# Substitutions in a Minibinder Against SsrA-Binding Protein

Target, bacterial SsrA-binding protein: MTRDPGQKTPIARNRRAFHDFEILEKVEAGLVLQGTEVKSLRAGNVSFNDAHARVRNGEVWLHGLHIAPYACGNSWSQHEPTRPRKLLLRKSEIRKLSAKVDRQGLTLVPLDLYFRRGYAKLTLGVGRGRKKHDKRQALREKQDKLAMAREARRR

Starting design, an 88-residue minibinder: PGEDEEVLFYIVLYDAETLRSIGDLYSRISLRQARELAEELLKEYGARATIRPDEDPNVMQLNAFFPPGVDAREVIAFINRVIARLAQ

Folding the sequences together gives this model.
Amino acid sequence: MTRDPGQKTPIARNRRAFHDFEILEKVEAGLVLQGTEVKSLRAGNVSFNDAHARVRNGEVWLHGLHIAPYACGNSWSQHEPTRPRKLLLRKSEIRKLSAKVDRQGLTLVPLDLYFRRGYAKLTLGVGRGRKKHDKRQALREKQDKLAMAREARRR
Amino acid sequence: PGEDEEVLFYIVLYDAETLRSIGDLYSRISLRQARELAEELLKEYGARATIRPDEDPNVMQLNAFFPPGVDAREVIAFINRVIARLAQ
């Protein structure tokens, strides 16, 4: 008998992580959010710019994830946008991640955020920094960015 | 798709010289608010921006090109303050 795991409702994807890192492994993690954070995430108001996870004292902590203040809330009920957030993982998963982080050059990065069955989840990636890009792809990306820069200047 | 209809924007910060992304964020704002944000970025940082559709049809892009030396964290904080002000 196959159980339905529930559909993901996407929030946002960490697009820069896939350019900055070679993703070696992925694991789903939960996170506990305040009510104003849930509201901002439902609106998609998030930045992964400096987001990374660290293992500390047998727990995995997500740092640098910016969840914007909820626009309709008052100032005294708002969350701290970049507060560290504990990730919900099984102990066996934490031990495996801890061992991999101890390797030189490996980083824990969030890859996306989504809701599943009403709970906020993320995909945590084990990544290695990229040293070199595909030259053809890099050239196309540079040409596209140059076109955008020229369009921006004409304003 | 009206001027005041909120849509998900993917906002990318570029170094104008190197064309490398120095930061990004998502925010749900209207086209009017995105243009106002672009004006504020020009005023505060000298950054020039374009607005275009994303490959995801439910997403719009704002791509801003900054003179060298800006701190992406400070720019993101500024953007969030502007967006919060425009939402009031």
């Amino acid at each position: 008998m196959t159980r339905d795991p529930g559909q993901k409702t996407p929030i946002a994807r960490n697009r820069r992580a896939f350019h900055d890192f070679e993703i070696l492994e992925k694991v789903e993690a939960g996170l506990v959010l305040q009510g104003t954070e849930v509201k901002s995430l439902r609106a998609g108001n998030v930045s992964f710019n400096d987001a990374h996870a660290r293992v500390r004292n047998g727990e995995v902590w997500l740092h640098g994830l910016h969840i914007a203040p909820y626009a309709c809330g008052n100032s005294w009920s708002q969350h701290e946008p970049t507060r560290p957030r504990k990730l919900l993982l099984r102990k066996s998963e934490i031990r495996k991640l801890s061992a991999k982080v101890d390797r030189q050059g490996l980083t824990l990065v969030p890859l996306d955020l989504y809701f599943r069955r009403g709970y906020a989840k993320l995909t945590l990636g084990v990544g290695r920094g990229r040293k070199k890009h595909d030259k053809r792809q890099a050239l196309r990306e540079k040409q596209d960015k140059l076109a955008m820069a020229r369009e921006a200047r004409r304003r | 798709p009206g001027e005041d209809e909120e849509v998900l924007f993917y906002i990318v910060l570029y170094d104008a010289e190197t064309l490398r992304s120095i930061g990004d964020l998502y925010s749900r704002i209207s086209l009017r608010q995105a243009r106002e944000l672009a004006e504020e970025l020009l005023k505060e940082y000298g950054a020039r921006a374009t607005i275009r559709p994303d490959e995801d049809p439910n997403v719009m892009q704002l791509n801003a090109f900054f003179p060298p030396g800006v701190d992406a964290r400070e720019v993101i904080a500024f953007i969030n303050r502007v967006i919060a002000r425009l939402a009031q």

In the starting complex, the binder's second strand lies against the target's Val46 and Ser47, near Arg13, Arg15 and Arg16. Its second helix reaches the target's Asn49 and Asp50, while its other strands meet the target's C-terminal stretch from Lys145 to Arg153.

All structures and effects on binding described here are computed, not measured. Each trial alters the template, meaning the best design so far.

## Trial 1: Aspartate 24 to glutamine

Changing aspartate 24 to glutamine is strongly disfavored by the calculation. In the template, this second-strand residue rests against the target's Arg16 and hydrogen-bonds to Ser47 through the backbone. The variant cannot be placed with confidence, but a short, negative side chain plausibly suits the nearby arginine better than a longer, neutral one.

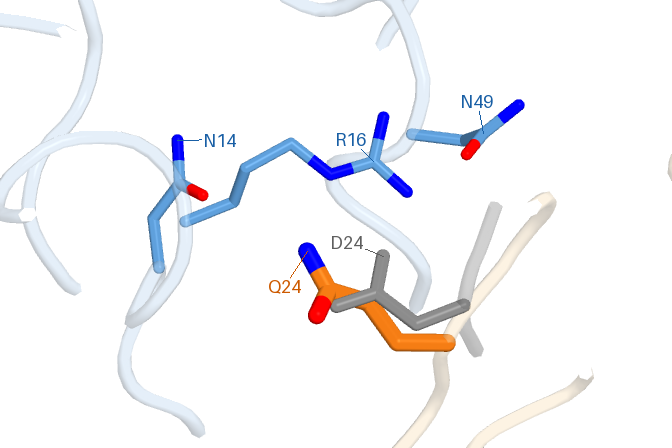
Aspartate 24 to glutamine near the target's Asn14, Arg16 and Asn49, with the old side chain gray, the new one orange and target residues blue. Each close-up shows one of several predicted models, with close polar atoms joined by dashes; the discussion ignores those that don't recur across predictions.

## Trial 2: Leucine 25 to glycine

With leucine 25 changed to glycine, the design is expected to be a much weaker binder. Leu25 lies against the target's Ser47, and no reliable complex emerges without it. Glycine removes that packing surface and probably loosens the strand.

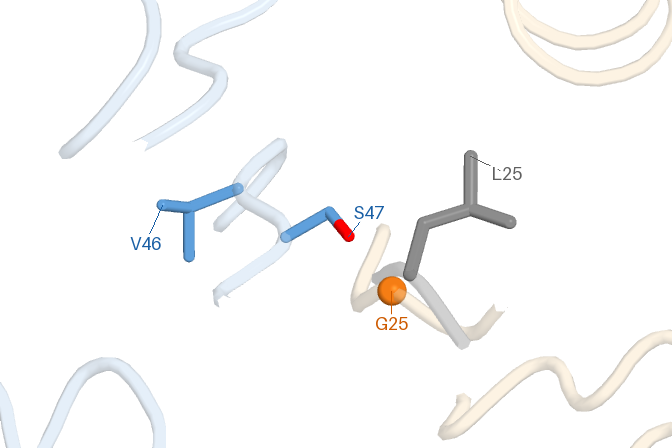
Leucine 25 to glycine beside the target's Val46 and Ser47.

## Trial 3: Aspartate 24 to valine

Aspartate 24 to valine comes out far behind in the prediction, again with an uncertain binding mode. Valine is compact and suits strands, yet fares as poorly as glutamine. Both lack the negative charge, suggesting that it matters near the target's Arg16.

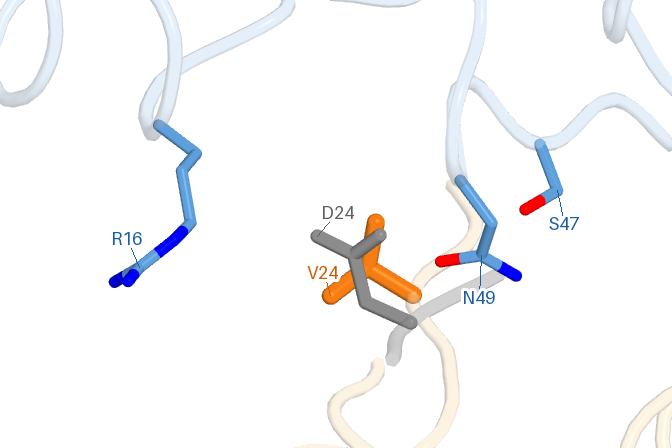
Aspartate 24 to valine near the target's Arg16, Ser47 and Asn49.

## Trial 4: Phenylalanine 65 to tyrosine

The calculation disfavors phenylalanine 65 to tyrosine. From the fourth strand, Phe65 covers the target's Met148, Ala149 and Ala152. An added hydroxyl may sit poorly on this nonpolar patch, although the variant's placement is too uncertain to tell.

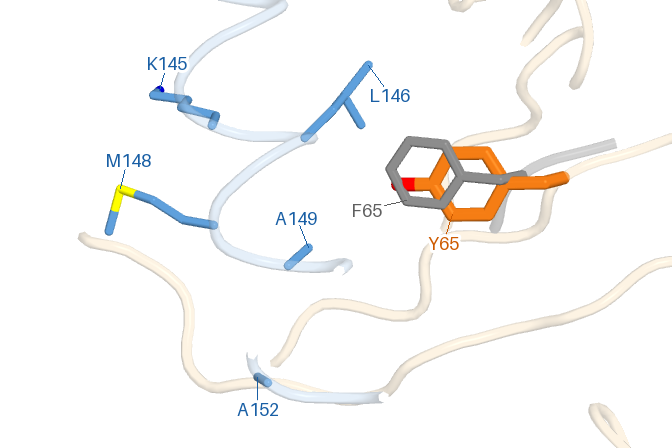
Phenylalanine 65 to tyrosine by the target's Met148, Ala149 and Ala152.

## Trial 5: Arginine 48 to valine

Arginine 48 to valine leaves the prediction about level. Both side chains reach from the third strand to the target's Ala152 and Arg153, so the charge appears dispensable. The starting design remains the template.

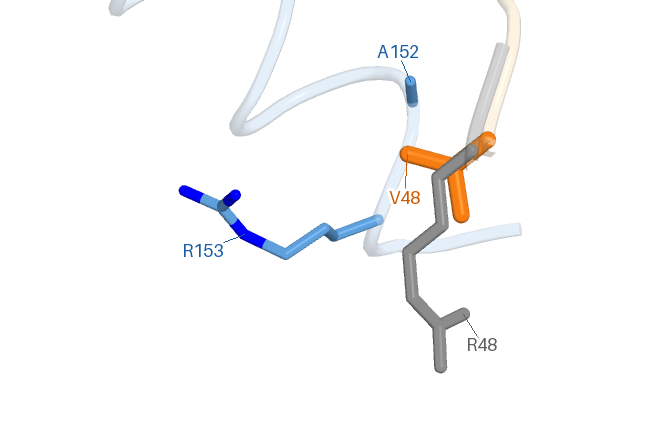
Arginine 48 to valine beside the target's Ala152 and Arg153.

## Trial 6: Valine 59 to tyrosine and phenylalanine 65 to lysine

Together, valine 59 to tyrosine and phenylalanine 65 to lysine are favored by the calculation. In its loop, Val59 only grazes the target's Arg15, whereas Tyr59 lies against Arg13. Lys65 gives up the nonpolar patch, and the binder shifts, its Tyr14 releasing the target's Lys145 and Met148 and its Leu19 losing a hydrogen bond to Lys145.

In exchange, binder Leu8 meets the target's Pro10 and Ile11, and binder Asp56 forms a salt bridge with Arg13. Grip near the N-terminus seems to outweigh the losses, though neither substitution can be credited alone. Both enter the template.

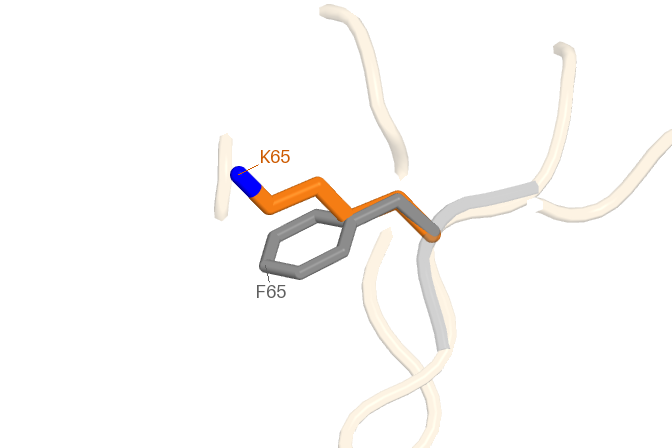
Phenylalanine 65 to lysine, with the old binder overlaid on the new pose and no target residue near enough to draw.

## Trial 7: Alanine 84 to glycine

The calculation is essentially indifferent to alanine 84 to glycine. Removing this methyl group from the second helix leaves only a faint touch on the target's Ala71, a contact that apparently contributes little. Ala84 stays.

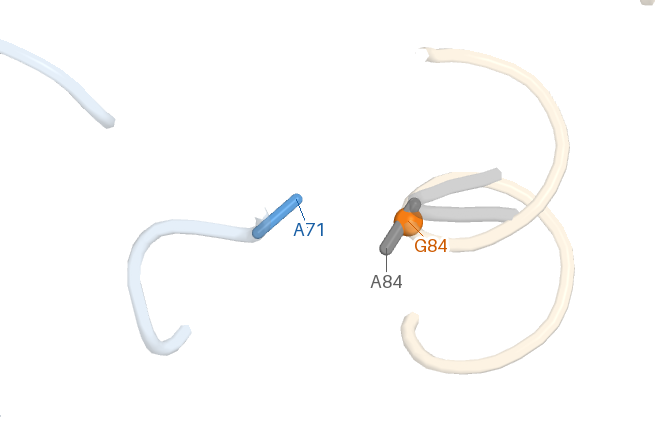
Alanine 84 to glycine beside the target's Ala71.

## Trial 8: Leucine 41 to isoleucine

Leucine 41 to isoleucine yields what is expected to be a stronger binder, and this becomes the template. Neither side chain, in the first helix, keeps contact with the target, so the interface offers no explanation. Altered packing within the binder is one possibility.

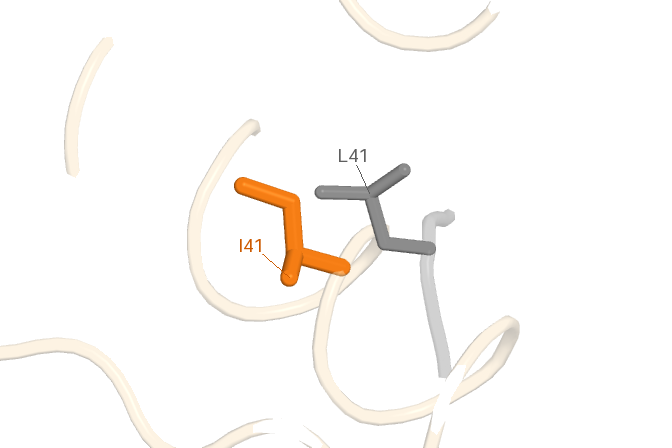
Leucine 41 to isoleucine, with no target residue close enough to show.

## Trial 9: Tyrosine 10 to phenylalanine and tyrosine 26 to asparagine

Combining tyrosine 10 to phenylalanine with tyrosine 26 to asparagine puts the design far behind in the prediction. On the first strand, Phe10 keeps the contact with the target's Arg15 and adds Arg13. Asn26 retains hydrogen bonds to the target backbone at Arg13 and Val46, but loses tyrosine's packing against Arg13 and its hydrogen bond to Arg15.

Elsewhere, binder Leu8 and Arg28 let go of the target's Ile11 and Ala43, respectively, and new contacts, including a salt bridge from binder Asp54 to Arg13, fail to compensate. Losing the ring at 26 is a plausible cause, but the pair is not separated.

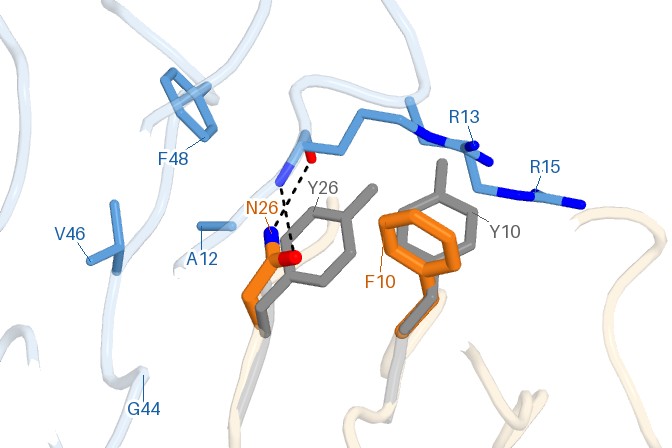
Tyrosine 10 to phenylalanine and tyrosine 26 to asparagine around the target's Ala12, Arg13, Arg15 and Val46.

## Trial 10: Phenylalanine 9 to tryptophan

Phenylalanine 9 to tryptophan makes no appreciable difference to the prediction. The binder shifts, but neither ring engages the target steadily from this first-strand position. The template is unchanged.

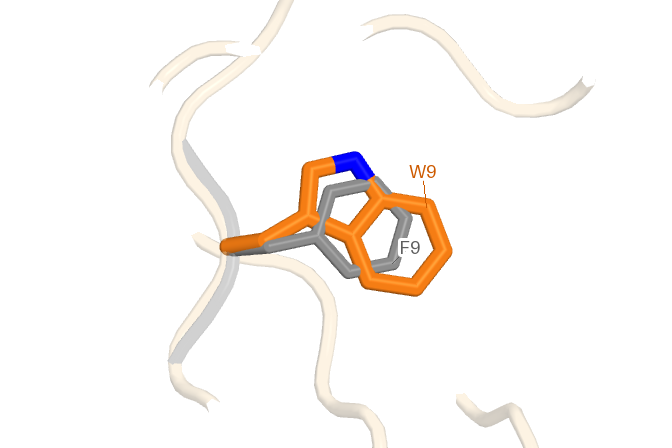
Phenylalanine 9 to tryptophan, with no target residue within drawing range.

## Trial 11: Serine 21 to methionine

Serine 21 to methionine is expected to give a weaker binder. The loop serine just brushes the target's Arg16, while methionine packs against it. Added contact does not explain the decline, though a long nonpolar chain may be a poor neighbor for this charged group.

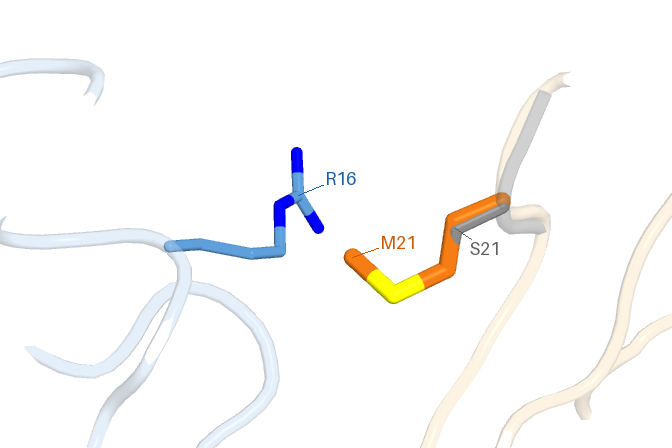
Serine 21 to methionine beside the target's Arg16.

## Trial 12: Asparagine 80 to phenylalanine

The calculation strongly favors asparagine 80 to phenylalanine. From the second helix, Asn80 touches only the target's Ala68, whereas the ring spreads across Asn45, Val46, His66 and Ala68. Binder Ile76 also settles against the target's Ser47 and Asn49, and binder Asp24 against Arg16.

The broad aromatic face probably buries surface that the small amide leaves exposed, seating the helix beside the paired strand. Phe80 joins the template.

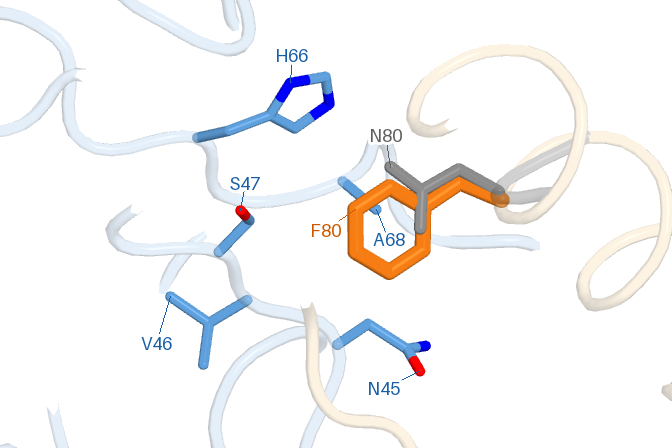
Asparagine 80 to phenylalanine among the target's Asn45, Val46, His66 and Ala68.

## Trial 13: Tyrosine 10 to leucine and arginine 20 to serine

Tyrosine 10 to leucine, paired with arginine 20 to serine, comes out behind in the prediction. Leu10 still meets the target's Arg15, and loop position 20 has no lasting contact either way. However, binder Tyr26 loses its hydrogen bond to Arg15, while Asp24 and Ile76 slip from the target's Arg16 and Asn49, respectively. Either substitution could be responsible.

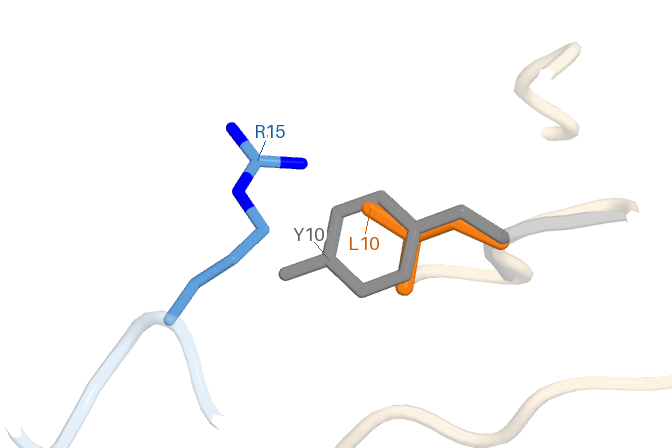
Tyrosine 10 to leucine beside the target's Arg15.

## Trial 14: Arginine 20 to tyrosine

Arginine 20 to tyrosine comes out roughly even in the prediction. Unlike arginine, the tyrosine skims the target's Leu139, Glu141 and Lys145, apparently too lightly to help. Arg20 is retained.

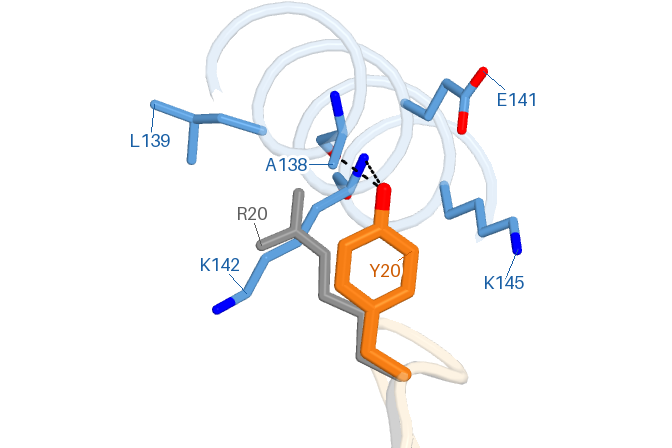
Arginine 20 to tyrosine near the target's Leu139, Glu141 and Lys145.

## Trial 15: Arginine 20 to phenylalanine

Arginine 20 to phenylalanine is heavily disfavored by the calculation. The ring finds no stable partner, and the binder moves, separating its Asp24, Tyr26 and Arg73 from their packing, hydrogen bond and salt bridge with the target's Arg16, Arg15 and Asp50, respectively. Since tyrosine is tolerated, this loop may need a polar group, but local contacts do not show why.

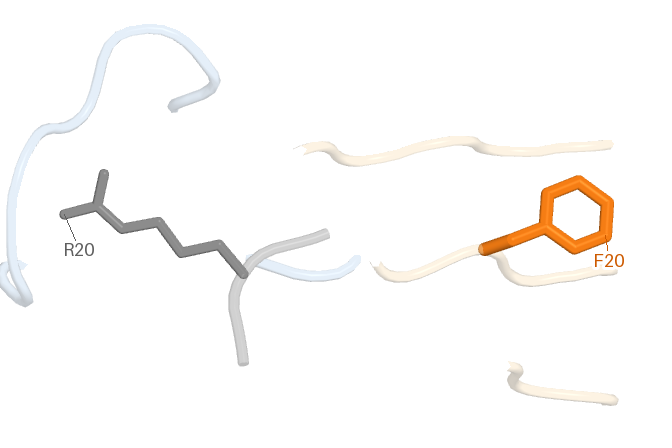
Arginine 20 to phenylalanine, with no target residue near enough to appear.

## Trial 16: Leucine 19 to phenylalanine and glutamate 55 to leucine

The prediction hardly moves for leucine 19 to phenylalanine with glutamate 55 to leucine. Neither loop position holds the target before or after. Binder Asp24 and Ile76 lose their packing on the target's Arg16 and Asn49 without evident cost, and the pair is not adopted.

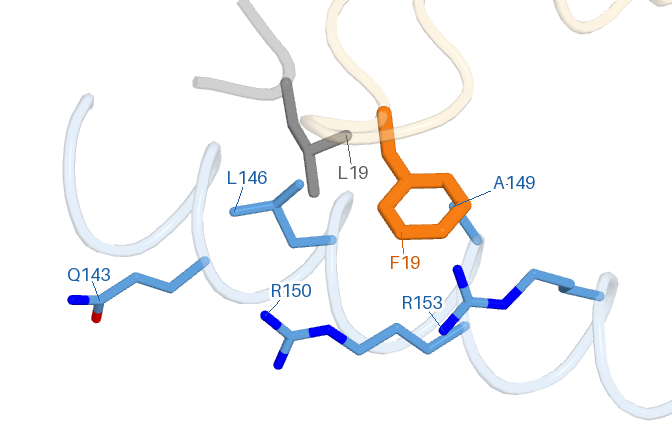
Leucine 19 to phenylalanine near the target's Leu146, Ala149 and Arg150.

## Trial 17: Leucine 19 to glutamate

Leucine 19 to glutamate is likewise neutral in the calculation. The new charge finds no steady partner on the target, consistent with a position that now lies outside the interface. Leu19 stays.

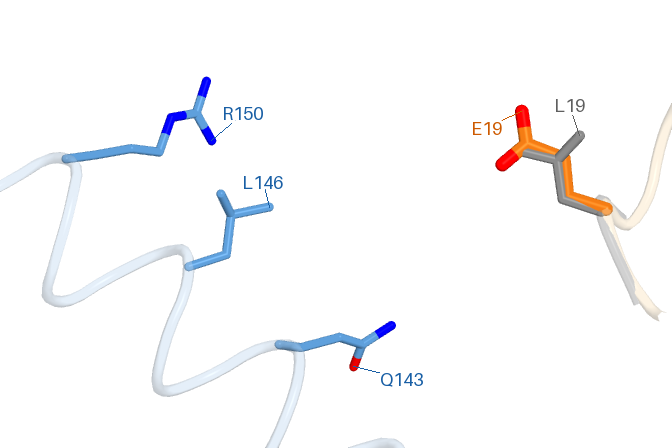
Leucine 19 to glutamate near the target's Gln143, Leu146 and Arg150.

## Trial 18: Arginine 73 to lysine

With arginine 73 changed to lysine, the design is expected to bind about as well as the template. Lysine does not keep the second helix's salt bridge to the target's Asp50, and binder Asp24 loses its packing on Arg16. The bridge may be worth little because water competes for exposed charges. Arg73 is kept.

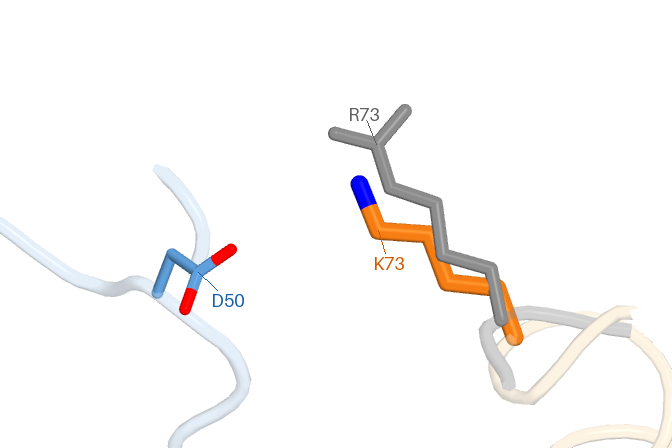
Arginine 73 to lysine beside the target's Asp50.

## The resulting design

The best design is that of trial 12, carrying Ile41, Tyr59, Lys65 and Phe80. Its interface is modelled with confidence, and it is expected to be a much stronger binder than the starting design.

Final sequence: PGEDEEVLFYIVLYDAETLRSIGDLYSRISLRQARELAEEILKEYGARATIRPDEDPNYMQLNAKFPPGVDAREVIAFIFRVIARLAQ

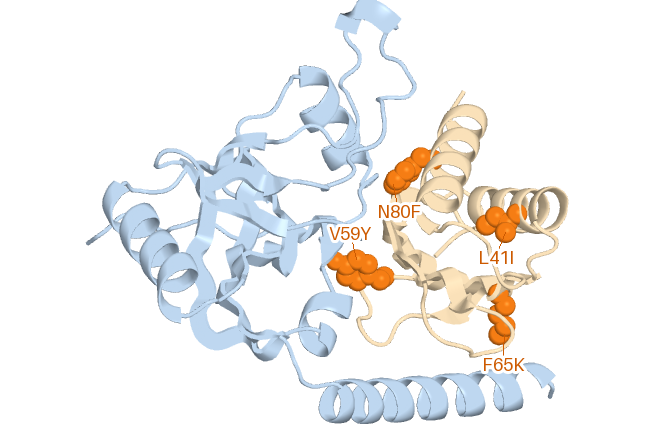
The final complex, with the target pale blue, the binder pale orange and the substituted side chains as orange spheres.

## What this target wants from a binder

The predictions favor a strand, binder residues 24 to 28, that pairs through its backbone with the target between Ala43 and Asn49. It does best with a short acidic side chain at 24, leucine's bulk at 25 and, on the evidence of a paired substitution, tyrosine at 26. Binder Tyr10, Asp54 and Asp56 complement the target's Arg13 and Arg15 with an aromatic face and negative charges.

The largest predicted gain comes from an aromatic ring at binder position 80, over the target's Asn45, Val46, His66 and Ala68, with nonpolar Ile76 alongside. Isoleucine at 41 and the Tyr59–Lys65 pair are also favored, although none holds the target steadily in the final model. Contact with the target's C-terminal stretch appears expendable, as does the salt bridge to its Asp50.

The calculations argue against neutral replacements for binder Asp24, glycine at 25, methionine at 21, phenylalanine at 20 and, in the starting design, tyrosine at 65. They also disfavor both paired substitutions that remove Tyr10.